The starting design is a 63-residue minibinder that lays two helices and an N-terminal loop against a largely helical patch of a bacterial L,D-TPase catalytic domain-containing protein. All structures here are computed, and every statement about binding rests on a prediction, not a measurement.

Target sequence: MWAGWLVLCSVFLGFLSARASAMPLRQWFEPQPSSYRLEVSKRARVMHLWQQDQLLRTFRVALGKQPNGTKQYRGDRRTPVGRYYIGDKRPSRRFHKFLALTYPNLSDAERGLSQNLIDQELWADILFAHLERTLPPQNTLLGGGVGIHGYGGRIELPIDWTEGCIAVSDQDIDYLYEILPVGTPVDIREE

Starting design: MKLKEEIIIRVISKLFDFKEQNGDNPFYIKVRDTLKSRYPDDFKFFFKYENLSKEEFFKKAGI

In silico complex, binder last:
């Protein structure tokens, strides 16, 4: 009876080392929380990629055509200020690749509710999207379709040209798209 | 602003469902802190009894 327990333990450890490439173990291959985060300075037109507390890379960005102040409503051409997350990732014919942000966030929803841009039902739906780390309603008077994307082959002039998104080079969006999972934090600050 | 009772109940129900599935994570904490800052009176019963189970909470609330 004693030998059976020792054999099970030895076999279990040995098999883990031998099978790493062929069969995922649940604990080894479950999605991990992202260690990455993005930090955008609107004033500086830069985005910093952090892994934990280490700065890995800095990117030059272009902003919305109204670069000052946080986004407040659909069509204001402002890049939002606040904490967001990558909520979806997709290819884009227009922009090469698109990392969708979870705009509007809770603060945007509170402002929208106080300004009668959204009702209490939409406010609750945005709150629920925040809980679930999913895209909130994208077709409200607060606007939507906010993301980080490439130039899509556009000439990289030093101007703010978007409708509110954050643009990086096509090479830079390729890099970010490859490494950044859904749920990556994105902190957008005025300065 | 006063929230409608049906909205408050819907939010409380969602918060219990989320916490029971995910525990206290940063997203739950952010929402709870936002409600406490912005709607302390509307959610005061929730903050008092938030550590009950969902079933026990709504039984205590008489709903």

The binder's N-terminal loop lies against target L113, Q120 and W123. Its first helix runs along target W123, F128 and L131, with salt bridges from binder R10 to E121 and D125 and from binder K14 to E132. The second helix covers target L127, H130 and R133, and the following loop brings binder Y39 to target E110. Each round mutates the reference, the best design so far, and mutations always refer to the binder.

## Round 1: positions 27 and 38

Modelling F27L with R38F gives essentially unaltered binding. In the second helix, leucine keeps target H130 and trades Y85 and R133 for L131, while F38 touches target E110 as arginine did. The exchanges appear to balance, and the starting design remains the reference.

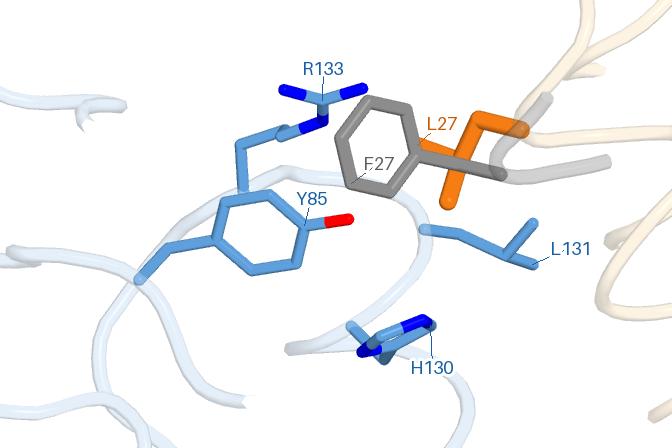
F27L beside target Y85, H130, L131 and R133, with the old side chain gray, the new one orange and target residues blue. Throughout, dashed lines are the polar contacts of just the one model drawn; the text counts only contacts that most of the models share.

## Round 2: positions 14 and 18

Under K14R and F18H, predicted affinity moves upward. In the first helix, R14 preserves lysine's contact with target F128 and its salt bridge to E132. H18 still lies against target L131 but also hydrogen-bonds to E132, which phenylalanine cannot do. That bond is a plausible cause, although neither mutation is tested alone. Both are carried forward.

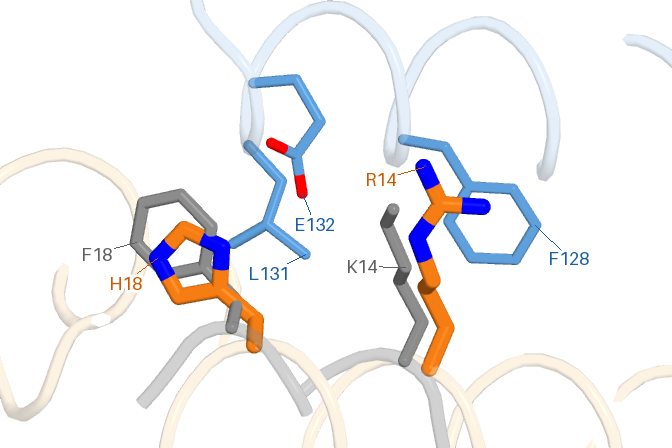
K14R and F18H with target F128, L131 and E132.

## Round 3: positions 18 and 22

Should H18F and N22D be adopted, the target is expected to be held far more weakly. The binder takes a different pose, in which residue 18 leaves target L131 and E132 for Q120 and W123. Residue 22, also in the first helix, has no steady contact before or after. Since F18 suited the original pose in the starting design, the lost hydrogen bond is an incomplete explanation.

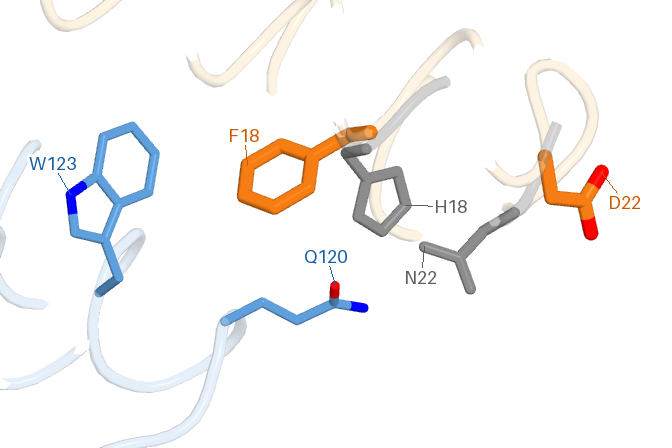
H18F and N22D near target Q120 and W123, with the old binder laid onto the new pose.

## Round 4: positions 7 and 18

For the binder carrying I7R and H18R, modelled association is strongly disfavored relative to the reference. No reliable placement emerges. In the reference, I7 nestles against target Q120, E121 and W123, and H18 joins target L131 and E132. Long, charged side chains may fit poorly at either first-helix site.

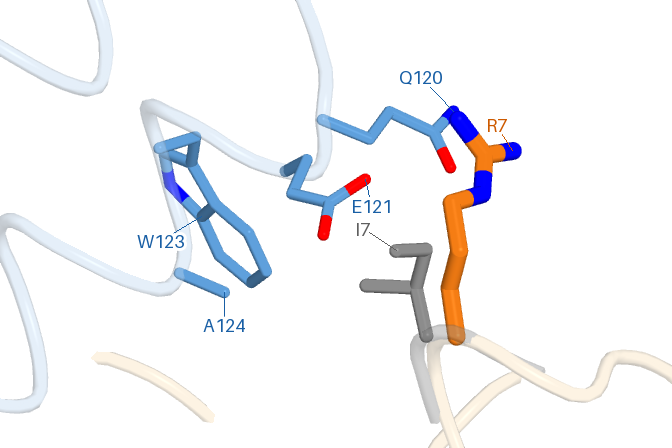
I7R near target Q120, E121, W123 and A124, with the variant laid onto the earlier pose.

## Round 5: position 30

With K30E, predicted binding goes up sharply. Lysine in the second helix only grazes target L106 and H130. Glutamate rests against L106, hydrogen-bonds to H130 and forms a salt bridge with target R83. Reversing the charge probably suits this basic corner of the target, and the variant becomes the reference.

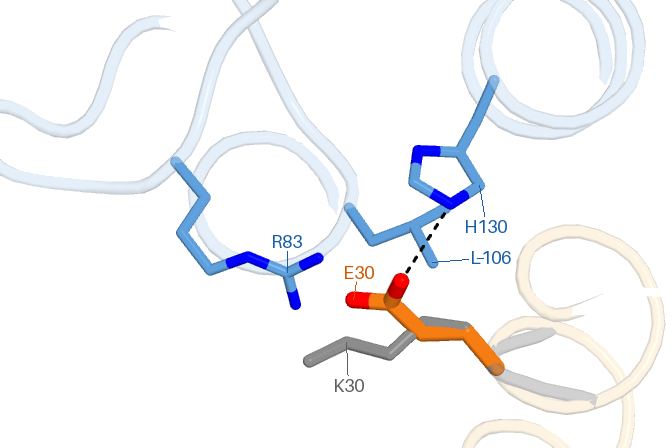
K30E with target R83, L106 and H130.

## Round 6: positions 30 and 34

The model returns improved binding for E30D with T34F. The shorter aspartate keeps the hydrogen bond to target H130 but gives up R83 and L106. A helical turn away, threonine touches only target E110, whereas phenylalanine also reaches L106, W123 and L127. The added contact may offset the lost salt bridge, but the contributions are not separated. Both mutations enter the reference.

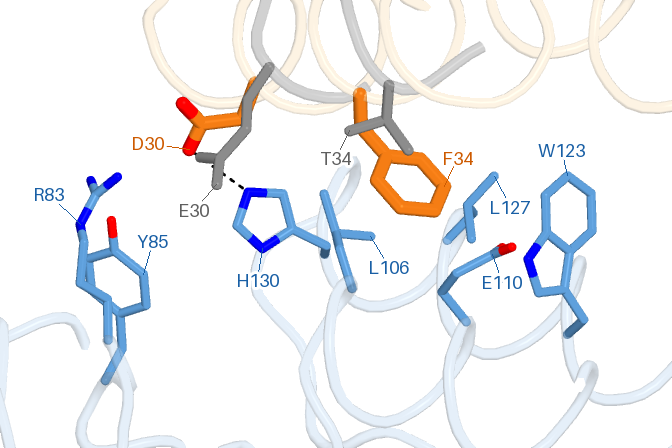
E30D and T34F with target R83, Y85, L106, E110, W123, L127 and H130.

## Round 7: position 10

Under R10M, computed affinity hardly moves. Methionine retains the first helix's contact with target F128 while losing the salt bridges to E121 and D125. Those ion pairs may contribute little because water competes for them. The reference keeps R10.

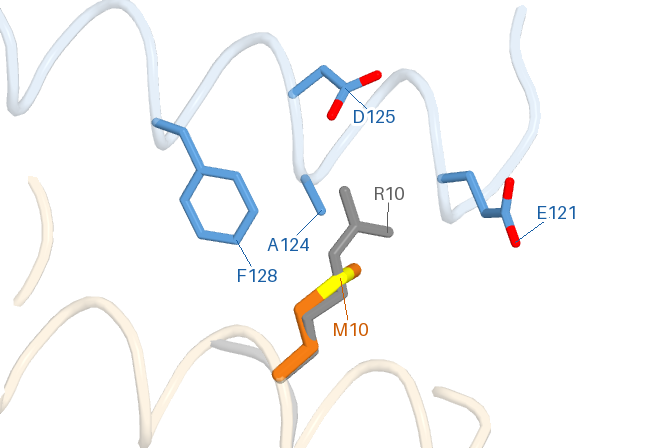
R10M with target E121, A124, D125 and F128.

## Round 8: positions 11 and 15

If V11K and L15I are introduced, the predicted hold on the target is much weaker. The model cannot settle on a bound arrangement. In the reference, these first-helix residues meet target F128 and L131, respectively. A charge against this nonpolar surface is a likely cost, though isoleucine's different branching could also matter.

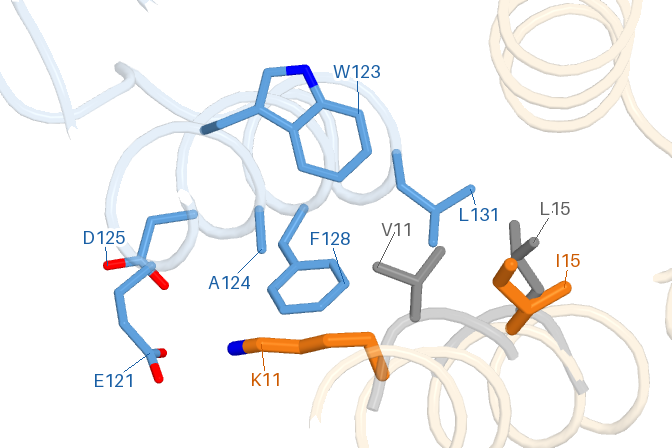
V11K and L15I near target E121, W123, A124, D125, F128 and L131, with the variant laid onto the earlier pose.

## Round 9: positions 1 and 10

With M1V and R10L, predicted association is on par with the reference. The terminal valine still touches target L113, and binder K4 gains side-by-side contact with target Q120. Leucine, like methionine, keeps target F128 without the salt bridges, again suggesting that position 10 needs no charge. Neither mutation is retained.

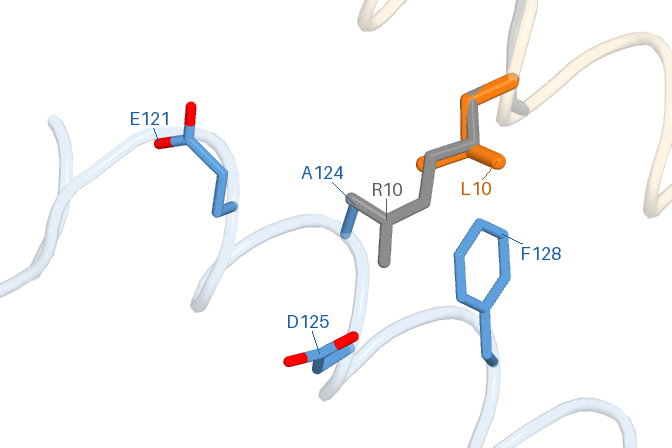
R10L with target E121, A124, D125 and F128.

## Round 10: positions 18 and 27

With H18G and F27D, modelled binding goes down. Glycine abandons target L131 and E132, and binder L15 also loses L131. D27 leaves target Y85 but touches L131 and forms a salt bridge with R133. That gain seemingly fails to offset the thinner contact along the first helix, which glycine may also make more flexible.

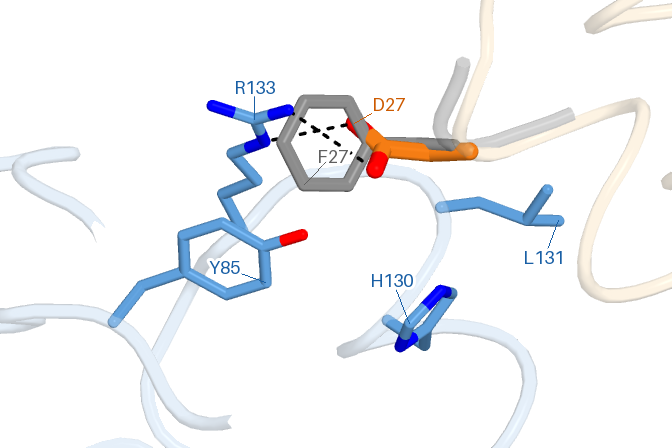
F27D with target Y85, H130, L131 and R133.

## Round 11: positions 27 and 39

The prediction for F27L with Y39I is severely impaired binding. L27 exchanges target H130 for L131. I39 loses the tyrosine's hydrogen bond to target E110 and its contact with W123. Binder L35 also leaves W123, while binder H18 shifts its hydrogen bond from target E132 to the L131 backbone. Because F27L was tolerated in round 1, albeit in another background, Y39I is the likelier cause.

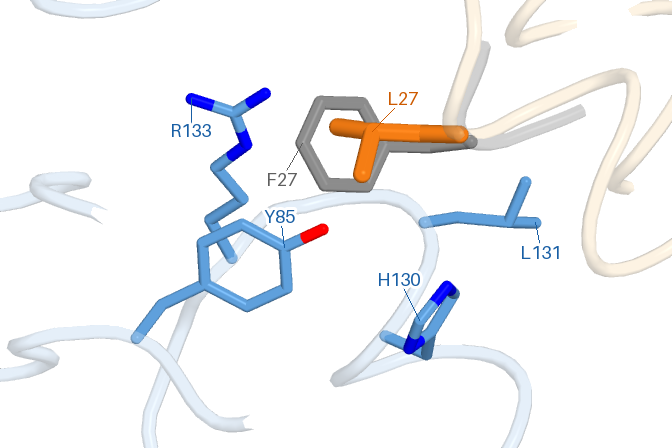
F27L with target Y85, H130, L131 and R133.

## Round 12: positions 27 and 34

Under F27D and F34N, expected affinity stays about level. D27 again pairs with target R133. N34 gives up target L106, W123 and L127 but hydrogen-bonds to E110, and binder V11 picks up W123. Polar contacts may thus substitute for nonpolar ones here. The result also points toward H18G as the liability in round 10. The reference stands.

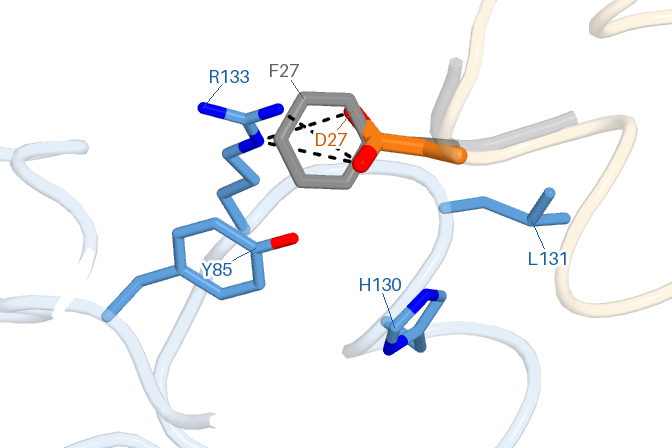
F27D with target Y85, H130, L131 and R133.

## Round 13: positions 14 and 27

Were R14Y and F27Y adopted, the target would be held about equally tightly in the model. R14 by now touches only target F128; tyrosine adds L131 and a hydrogen bond to E132. Y27 swaps target H130 for L131 and hydrogen-bonds to R133. The extra contacts bring no evident benefit, and neither mutation is kept.

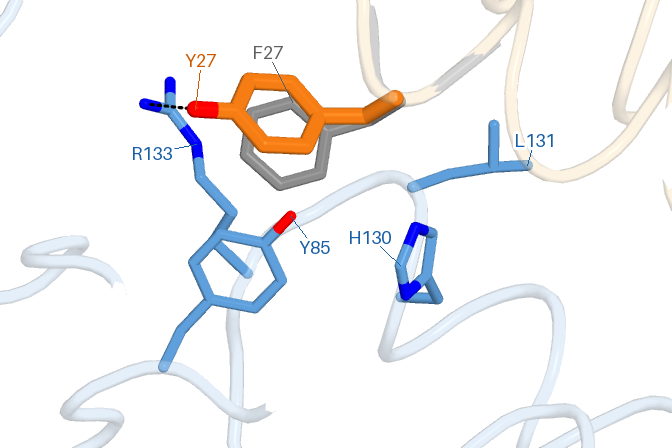
F27Y with target Y85, H130, L131 and R133.

## Round 14: positions 3 and 35

With L3M and L35Y, computed association is heavily disfavored. No dependable complex is obtained. In the reference, both leucines touch target W123, one from the N-terminal loop and one from the second helix. The bulkier tyrosine may crowd this site, but methionine's part cannot be excluded.

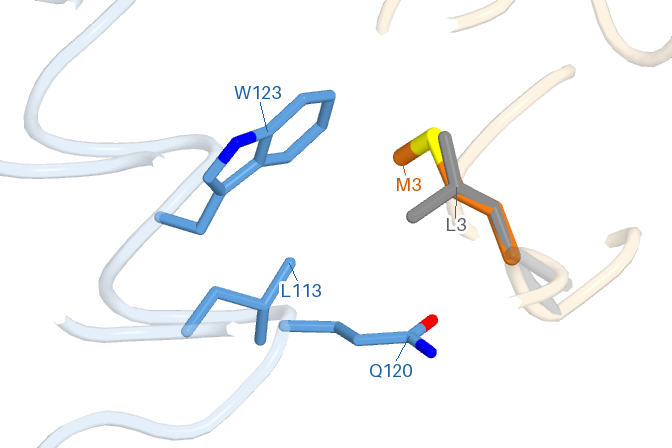
L3M near target L113, Q120 and W123, with the variant laid onto the earlier pose.

## Round 15: position 34

With F34H, predicted binding stays put. Histidine keeps target L106 and E110, loses W123 and L127, and adds a hydrogen bond to E110. As with asparagine, a polar bond seems to compensate for reduced nonpolar contact. The reference retains F34.

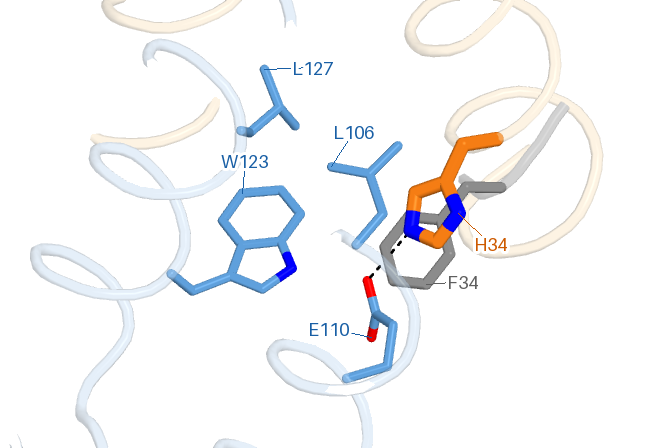
F34H with target L106, E110, W123 and L127.

## Round 16: position 28

The model reports impaired binding for Y28P. Proline touches target L131 as tyrosine does, but its neighbors suffer: binder F27 loses target Y85 and H130, and binder D30 loses its hydrogen bond to H130. Proline's constrained backbone probably repositions this part of the second helix.

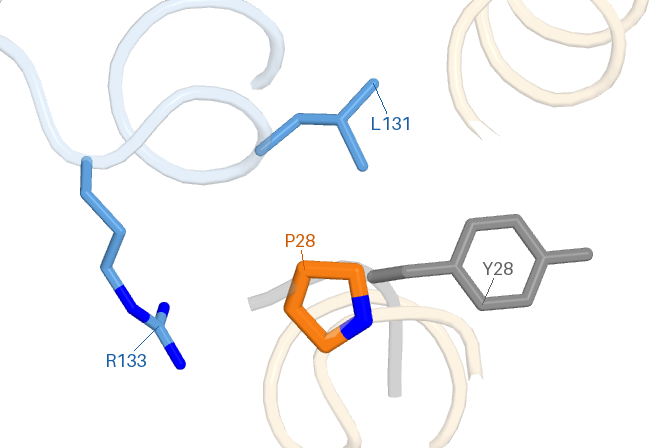
Y28P near target L131 and R133, with the old binder laid onto the new pose.

## Round 17: position 3

Under L3V, predicted affinity is practically unchanged. The smaller loop residue gives up target Q120 but keeps W123, which appears sufficient. The reference is not replaced.

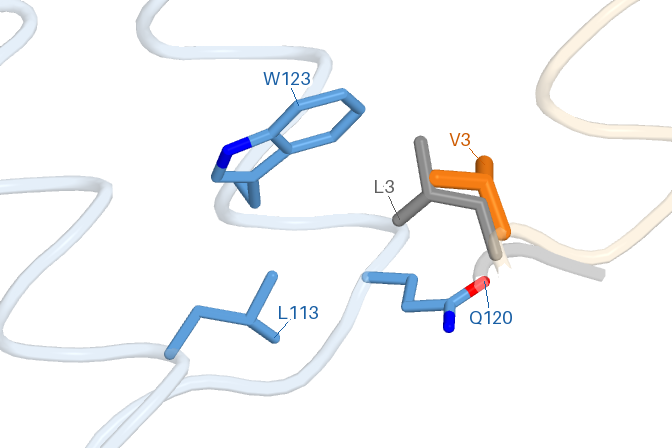
L3V with target L113, Q120 and W123.

## What the target asks of a binder

The best design is the reference from round 6, which differs from the start by K14R, F18H, K30D and T34F. Its interface is confidently modelled, and its predicted binding is far better than that of the start.

Final design: MKLKEEIIIRVISRLFDHKEQNGDNPFYIDVRDFLKSRYPDDFKFFFKYENLSKEEFFKKAGI

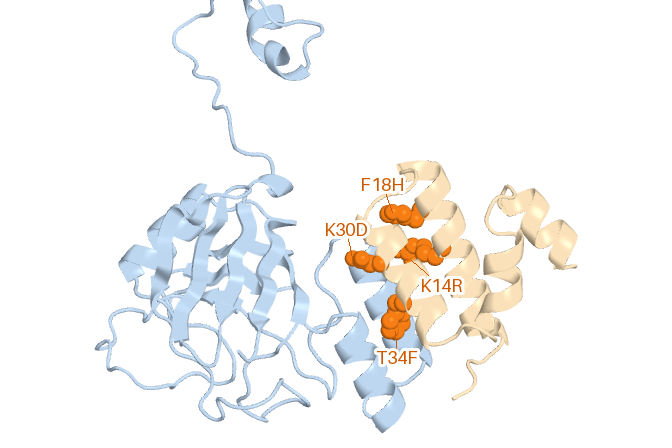
The whole final complex, with the target pale blue, the binder pale orange and side chains differing from the start as orange spheres.

The predictions favor nonpolar cover for target W123, F128 and L131, supplied by binder I7, V11, L15 and L35, together with Y39, which also hydrogen-bonds to target E110. They favor histidine at binder position 18, joining target L131 and E132. Evidence for these residues comes from paired mutations. The clearest single gain is an acid in place of lysine at position 30, near target H130 and R83.

Other binder positions appear more permissive. Position 34 accepts phenylalanine or a hydrogen-bond donor for target E110, position 10 needs no charge, position 3 accepts valine, and positions 14 and 27 tolerate varied side chains. The predictions discourage proline at 28 and, less certainly, positive charge at 7 or 11, glycine or arginine at 18, added bulk at 35 and loss of the tyrosine at 39.